Engineer: The target is an AraC effector-binding domain-containing protein from Rothia: MSESEEIARIEHQPALVVAGLRETVDSAAGTSELWKKVVDSIKLAGASPEHAQQIAIVFGANAENKFDFMAGVVVDSRESAEKLSLNAAEVPAGEYAIVDVAGPAPLAAATGMDYLLGTFLPQRGLRAAGPTLEVFGPGNTNAEDYMMQVWIPVRSL

The starting minibinder is: MRYIRVLAEELSEELSPEEIEEFIELLYKYSYSKYLGGDEEEARRIRRRLRRRFPRAFRRFLRRFR

This is the structural model for those sequences.
């Protein structure tokens, strides 16, 4: 597959700090309560959640397919997360496989992850080097034309 | 910019809103179980339910990338 025809890419990304809450959740629908807690904390601190870059981090799944999941927003420092009454997670700088996906967010996220882990990375002799990021775009996450990205840090096999 | 388009329009033609919600939940669990959890027995169980409950939608999902 030529590079000009690929729907995913490898890009270097700077480090990020994500302010959020990390919980074990049992469904995509179950993540709504976690997101509400995060949004409420941001509002209580007097900030505007709709102006922040929203990112979810999926650290893995356990027995019974419960997900170790963080809902959060990009902030400039760990101190900023503390001011929002949220936990900080550091996302390291490095090489990331990135795919853009159109469609309702839970389906888009699952599709992007499946493509990167099941097709894109194996074809290139790469493996995941850390958790999956769900990078949300603006607008209605239920819309058929909703756009988001899935990011996966990579290393050689 | 190139991107993956999920088949939401095709789902709406075949499935009710409630069925679409169930399909999405099962796909989410299937994909994460398959790739992140390593629980192959649970992934196979979810796959069987997807095939039984949503055979056309799931076949289209599997074939998009092969």
């Amino acid at each position: 597959m030529s590079e000009s025809e690929e729907i995913a890419r490898i890009e270097h990304q700077p480090a990020l700090v994500v302010a959020g809450l990390r919980e074990t959740v049992d469904s995509a629908a179950g993540t709504s309560e976690l997101w509400k807690k995060v949004v409420d904390s941001i509002k209580l601190a007097g900030a505007s959640p709709e102006h922040a870059q929203q990112i979810a981090i999926v650290f893995g799944a356990n027995a019974e397919n419960k997900f170790d999941f963080m809902a959060g927003v990009v902030v400039d420092s760990r101190e900023s997360a503390e001011k929002l009454s949220l936990n900080a997670a550091e996302v390291p700088a490095g090489e990331y496989a990135i795919v853009d996906v159109a469609g309702p967010a839970p389906l888009a996220a699952a599709t992007g992850m499946d493509y990167l882990l099941g097709t894109f990375l194996p074809q290139r002799g790469l493996r995941a080097a850390g958790p999956t990021l769900e990078v949300f775009g603006p607008g209605n996450t239920n819309a058929e034309d909703y756009m988001m990205q899935v990011w996966i840090p990579v290393r050689s096999l | 910019m190139r991107y993956i388009r999920v088949l939401a329009e095709e789902l709406s033609e075949e499935l009710s809103p409630e069925e679409i919600e169930e399909f999405i939940e099962l796909l989410y669990k299937y994909s994460y179980s398959k790739y992140l959890g390593g629980d192959e027995e649970e992934a196979r169980r979810i796959r069987r339910r997807l095939r039984r409950r949503f055979p056309r939608a799931f076949r289209r999902f599997l074939r998009r990338f092969r």

Analyst: Every structure and binding outcome here is a computer prediction, not a measurement.

Engineer: The first trial combines Y3->I and S31->D. Binder Y3 rests against target D100, A102 and M147, while S31 grazes target A110, M113 and D114. How does engagement change?

Analyst: Predicted engagement weakens sharply, and no reliable pose emerges. The new aspartate may repel target D114, though the smaller side chain at position 3 could also contribute.

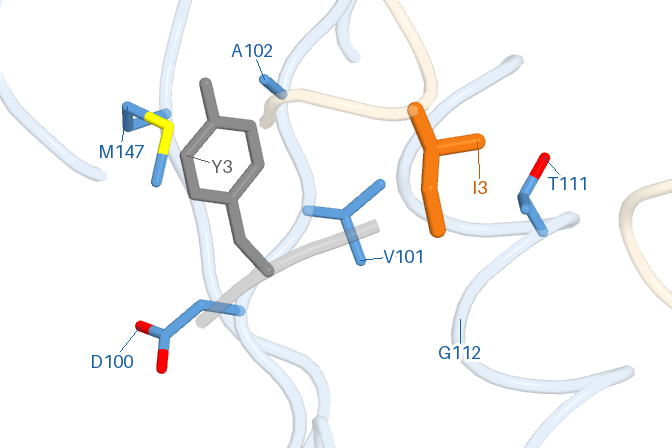
Y3->I overlaid on the template's pose near target D100, A102 and M147, with the old side chain gray, the new one orange and target residues blue. The close-ups each come from a single predicted structure, whose polar contacts are dashed; the text counts only contacts that most of the models share.

Engineer: Next are E9->N and D39->S. Binder E9 lies against the similarly charged target E144, and D39 brushes target A63. Does binding become more or less favourable?

Analyst: Computed favourability is essentially unaffected. N9 still meets target E144, and S39 has no lasting contact. Removing that repulsion seems to gain little.

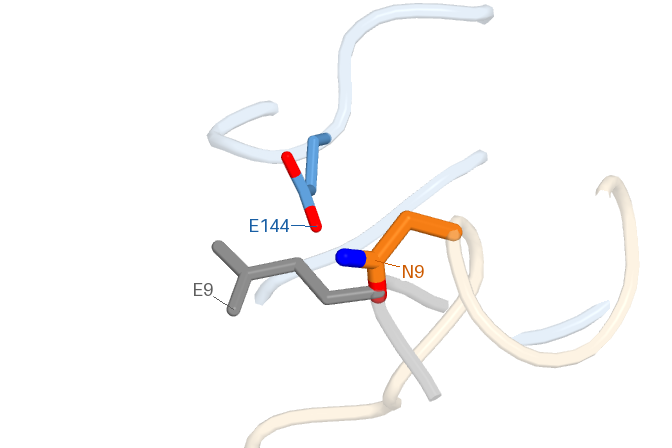
E9->N beside target E144.

Engineer: How does E9->G with Y35->R compare with the template? Binder E9 neighbours target E144, while Y35 hydrogen-bonds to target D114 and lies against L117 and G118.

Analyst: It probably underperforms, and its placement is uncertain. Glycine may loosen the binder's first helix, or arginine may poorly replace a ring lying flat on the target.

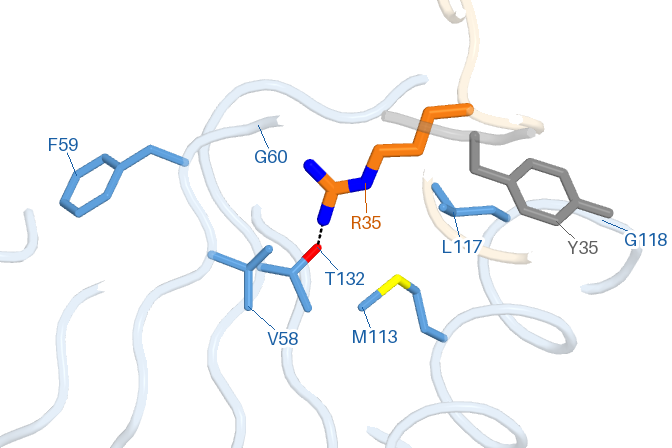
Y35->R near target M113, L117 and G118.

Engineer: Take A8->T and L36->I. Binder A8 touches target P104 and E144, and L36 nestles against target V58, G60 and M113. Stronger or weaker?

Analyst: Neither, as it is predicted about on par. T8 keeps target P104, while I36 only skims L117. Leucine's original contacts appear dispensable.

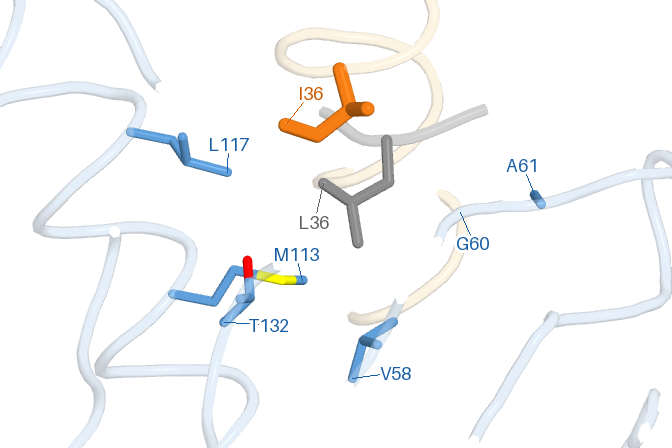
L36->I among target V58, G60, M113 and L117.

Engineer: What do Y28->H and G37->S do to engagement? Binder Y28 contacts target A28 and F67 and hydrogen-bonds to E134. G37 just reaches target A61.

Analyst: They weaken it in the model, leaving no dependable pose. The smaller, more polar histidine may fill tyrosine's space poorly, but serine could also disturb the end of the binder's second helix.

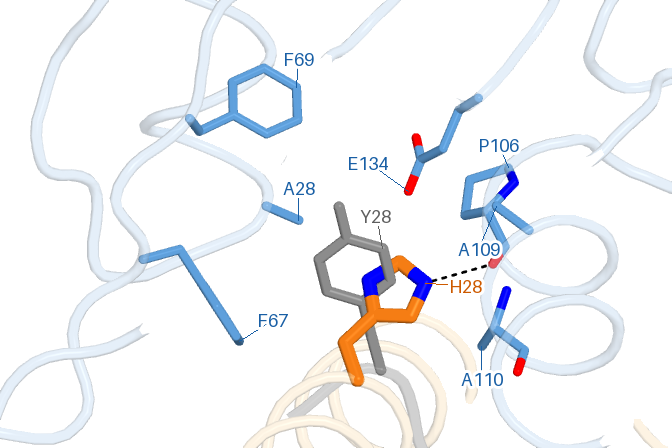
Y28->H near target A28, F67 and E134.

Engineer: Now Y35->R comes with E42->D. Binder Y35 sits against target D114, L117 and G118, and E42 hydrogen-bonds to target N65. What happens to favourability?

Analyst: It is predicted to drop steeply, with no settled pose. Suspicion grows around losing the ring at 35, although the shorter aspartate may also fall short of target N65.

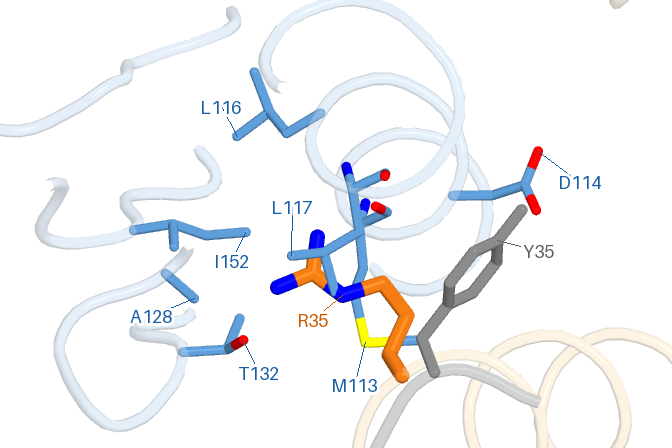
Y35->R overlaid on the template's pose near target M113, D114 and L117.

Engineer: How about Y28->K with K29->Q? Both original residues touch target F67, and binder Y28 also reaches target A28 and E134.

Analyst: This probably falls below the template, and the pose is unresolved. Both replacements of Y28 accompany setbacks, suggesting its large ring suits this largely nonpolar patch, though neither comes alone.

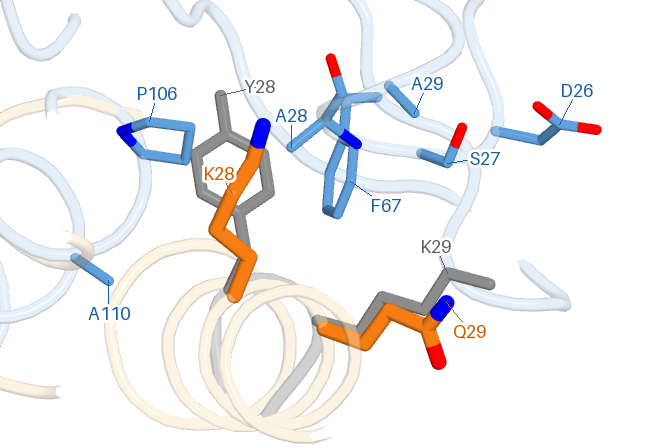
Y28->K and K29->Q overlaid on the template's pose near target D26, A28 and F67.

Engineer: Is Y35->F with F61->W stronger or weaker? Binder Y35 offers its hydroxyl to target D114, and F61 leans on target T111 and D114.

Analyst: The prediction is about level. F35 loses the hydrogen bond but keeps target L117 and G118, while W61 adds target A110. At 35, the ring seems to matter more than the hydroxyl.

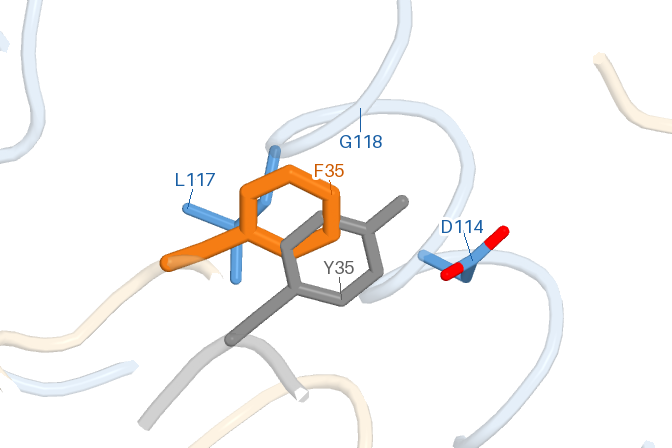
Y35->F beside target D114, L117 and G118.

Engineer: Consider I24->S and E25->R. Binder I24 covers target P106 and L107. E25 touches target S27 and hydrogen-bonds to the backbone of A28. How does engagement respond?

Analyst: Modelled engagement strengthens greatly, and this becomes the template. S24 keeps both neighbours and hydrogen-bonds to the backbone of target L107, while R25 forms a salt bridge with target D26. Binder L7 and F23 also settle against target L107. A closer fit and complementary charge plausibly both help, but their shares cannot be separated.

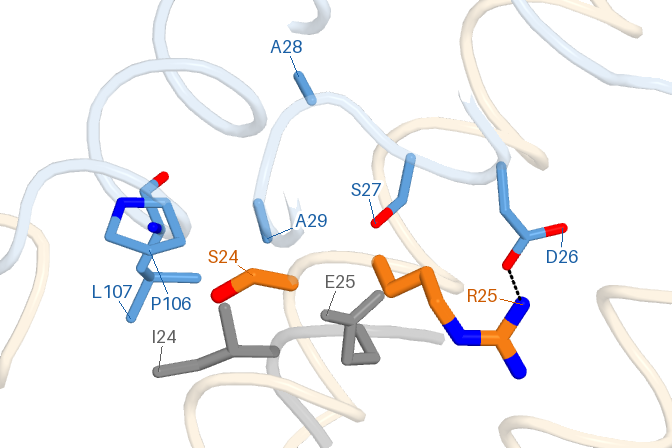
I24->S and E25->R near target D26, S27, P106 and L107.

Engineer: On that template come G37->R and F61->Y. Binder G37 has no persistent contact, and F61 touches target D114. Does favourability move?

Analyst: Hardly, in the prediction, so neither mutation is kept. Y61 hydrogen-bonds to target D114, and R37 grazes target A61, N62 and A63. Binder L7 loses target P104 and L107, perhaps offsetting any gain.

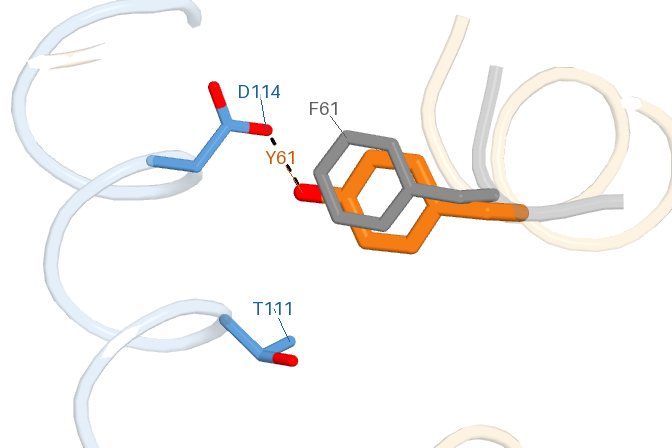
F61->Y beside target T111 and D114.

Engineer: How does E21->M with Y35->R measure up? Binder E21 lightly touches target A29 and G30, and Y35 now rests on target L117 and G118.

Analyst: It probably does far worse than the template. M21 brushes target P106 and N142. R35 touches target M113 and L117 and forms a salt bridge with D114, but binder S24 loses its hydrogen bond and R25 its salt bridge. Arginine may pull the helix out of place, trading away better interactions.

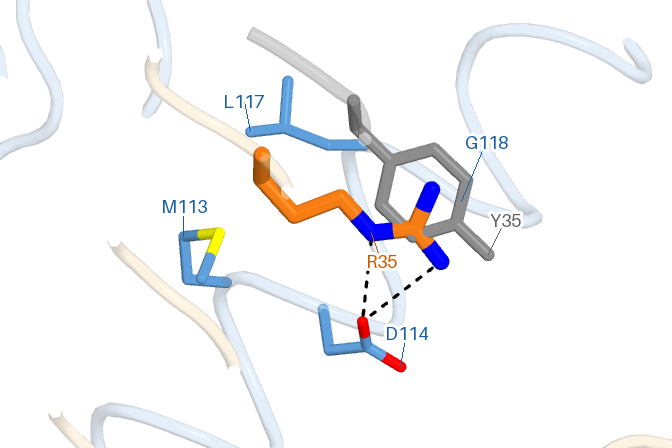
Y35->R near target M113, D114, L117 and G118.

Engineer: Stronger or weaker with Y3->F and E9->R? Binder Y3 contacts target D100, A102 and M147, while E9 now has no regular partner.

Analyst: Predicted stronger, making this the template. F3 leaves the interface, and R9 lies against target E144. The binder's opening segment appears to shift, with R5 and R9 making backbone hydrogen bonds to target A102 and I4 losing its bond to target D100. A positive charge may suit E144, though neither mutation is isolated.

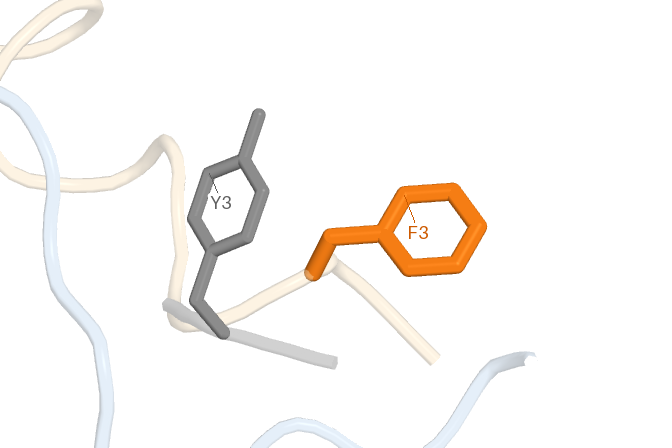
Y3->F with the old binder overlaid on the new pose, and no target residue near enough to draw.

Engineer: Next, Y32->K and F61->K. Binder Y32 lies along target G60, A61 and F67, hydrogen-bonding to the A61 backbone. F61 meets target D114. What happens to engagement?

Analyst: Computed engagement weakens greatly. K32 retains only target F67, while K61 gains a salt bridge with target D114. That charge pair apparently cannot make up for two lost rings, which may also support the binder's fold.

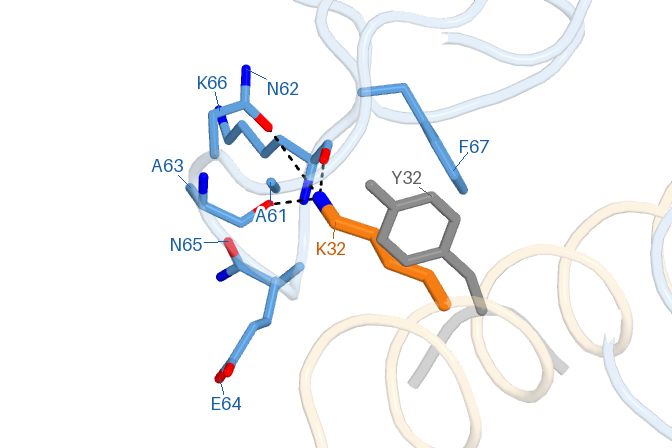
Y32->K near target A61, N65 and F67.

Engineer: And favourability with A8->G and K29->Q? Binder A8 now touches target L107 and A108. K29 contacts target F67, forms a salt bridge with D26 and hydrogen-bonds to the N65 backbone.

Analyst: It goes down in the model. G8 loses its contacts, and Q29 keeps target N65 and F67 but loses D26. Binder R25's salt bridge disappears too, as does Y32's hydrogen bond. Lost charge pairing is a plausible cause, as is a floppier first helix.

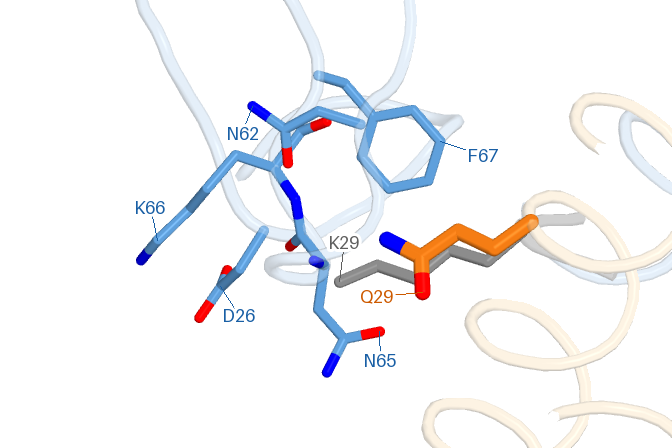
K29->Q near target D26, N65 and F67.

Engineer: How do I4->G and I20->L fare against the template? Binder I4 fits against target I7, T111 and Y115, and I20 against target P104.

Analyst: They probably underperform it. L20 preserves the P104 contact, but G4 only skims target A102, and binder R5 and L7 lose their grip. Removing the hydrophobic anchor at 4 is the likelier cause.

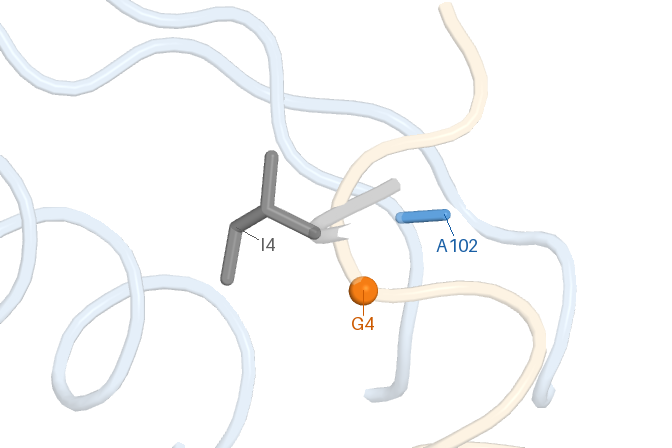
I4->G beside target A102, with the old binder overlaid on the new pose.

Engineer: Take L11->I and S31->K. Binder L11 touches target L107, while S31 sits against target M113 and hydrogen-bonds to D114. Stronger or weaker?

Analyst: Much weaker by prediction, with no trustworthy pose. Both aspartate and lysine at 31 accompany large losses, so limited room may explain more than charge does. Isoleucine's branching could also disturb the first helix.

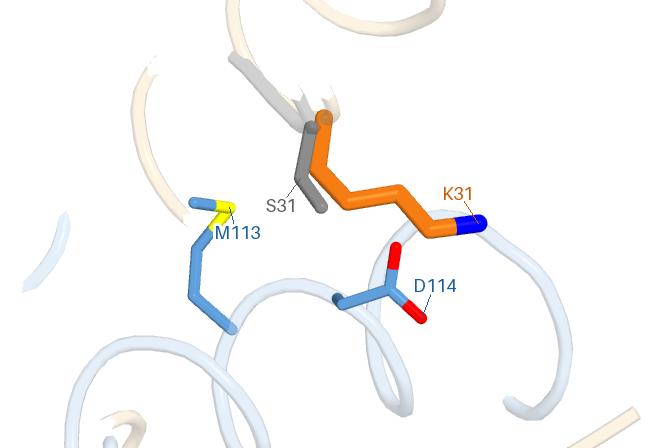
S31->K overlaid on the template's pose beside target M113 and D114.

Engineer: Which design comes out best overall?

Analyst: The one carrying Y3->F, E9->R, I24->S and E25->R, predicted to bind far better than the start, with a confidently modelled interface: MRFIRVLARELSEELSPEEIEEFSRLLYKYSYSKYLGGDEEEARRIRRRLRRRFPRAFRRFLRRFR

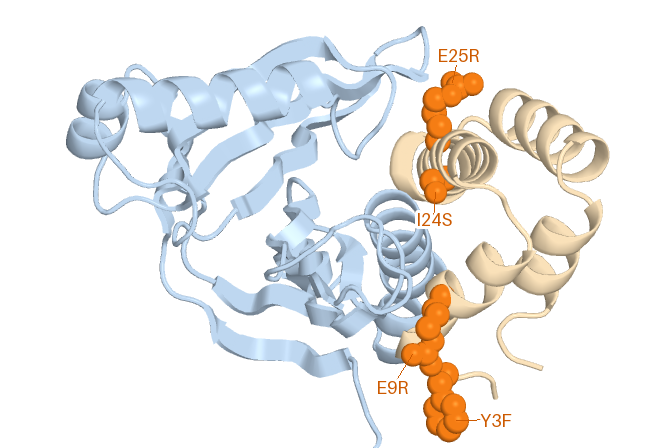
The whole final complex, with the target pale blue, the binder pale orange and side chains that differ from the start as orange spheres.

Engineer: So what does this target want from a binder?

Analyst: The predictions favour a binder whose second helix lies along the target helix running from P106 to G118. Binder positions 28, 32 and 35 suit aromatic rings: the first two around target F67, the third on target L117 and G118. Small serines fit at 24, bonding to the target L107 backbone, and at 31, beside target D114.

Hydrophobic side chains at binder 4, 7, 11 and 23 cover target I7, L107, T111 and Y115, and position 61 accepts phenylalanine, tyrosine or tryptophan. Positive charges are favoured at binder 25 and 29, facing target D26, and perhaps at 9, near target E144.

The predictions discourage glycine at 4 or 8, charged residues at 31, and trading interface rings for lysine or arginine, even when a salt bridge results. Since the mutations all come in pairs, each single-position preference remains an inference.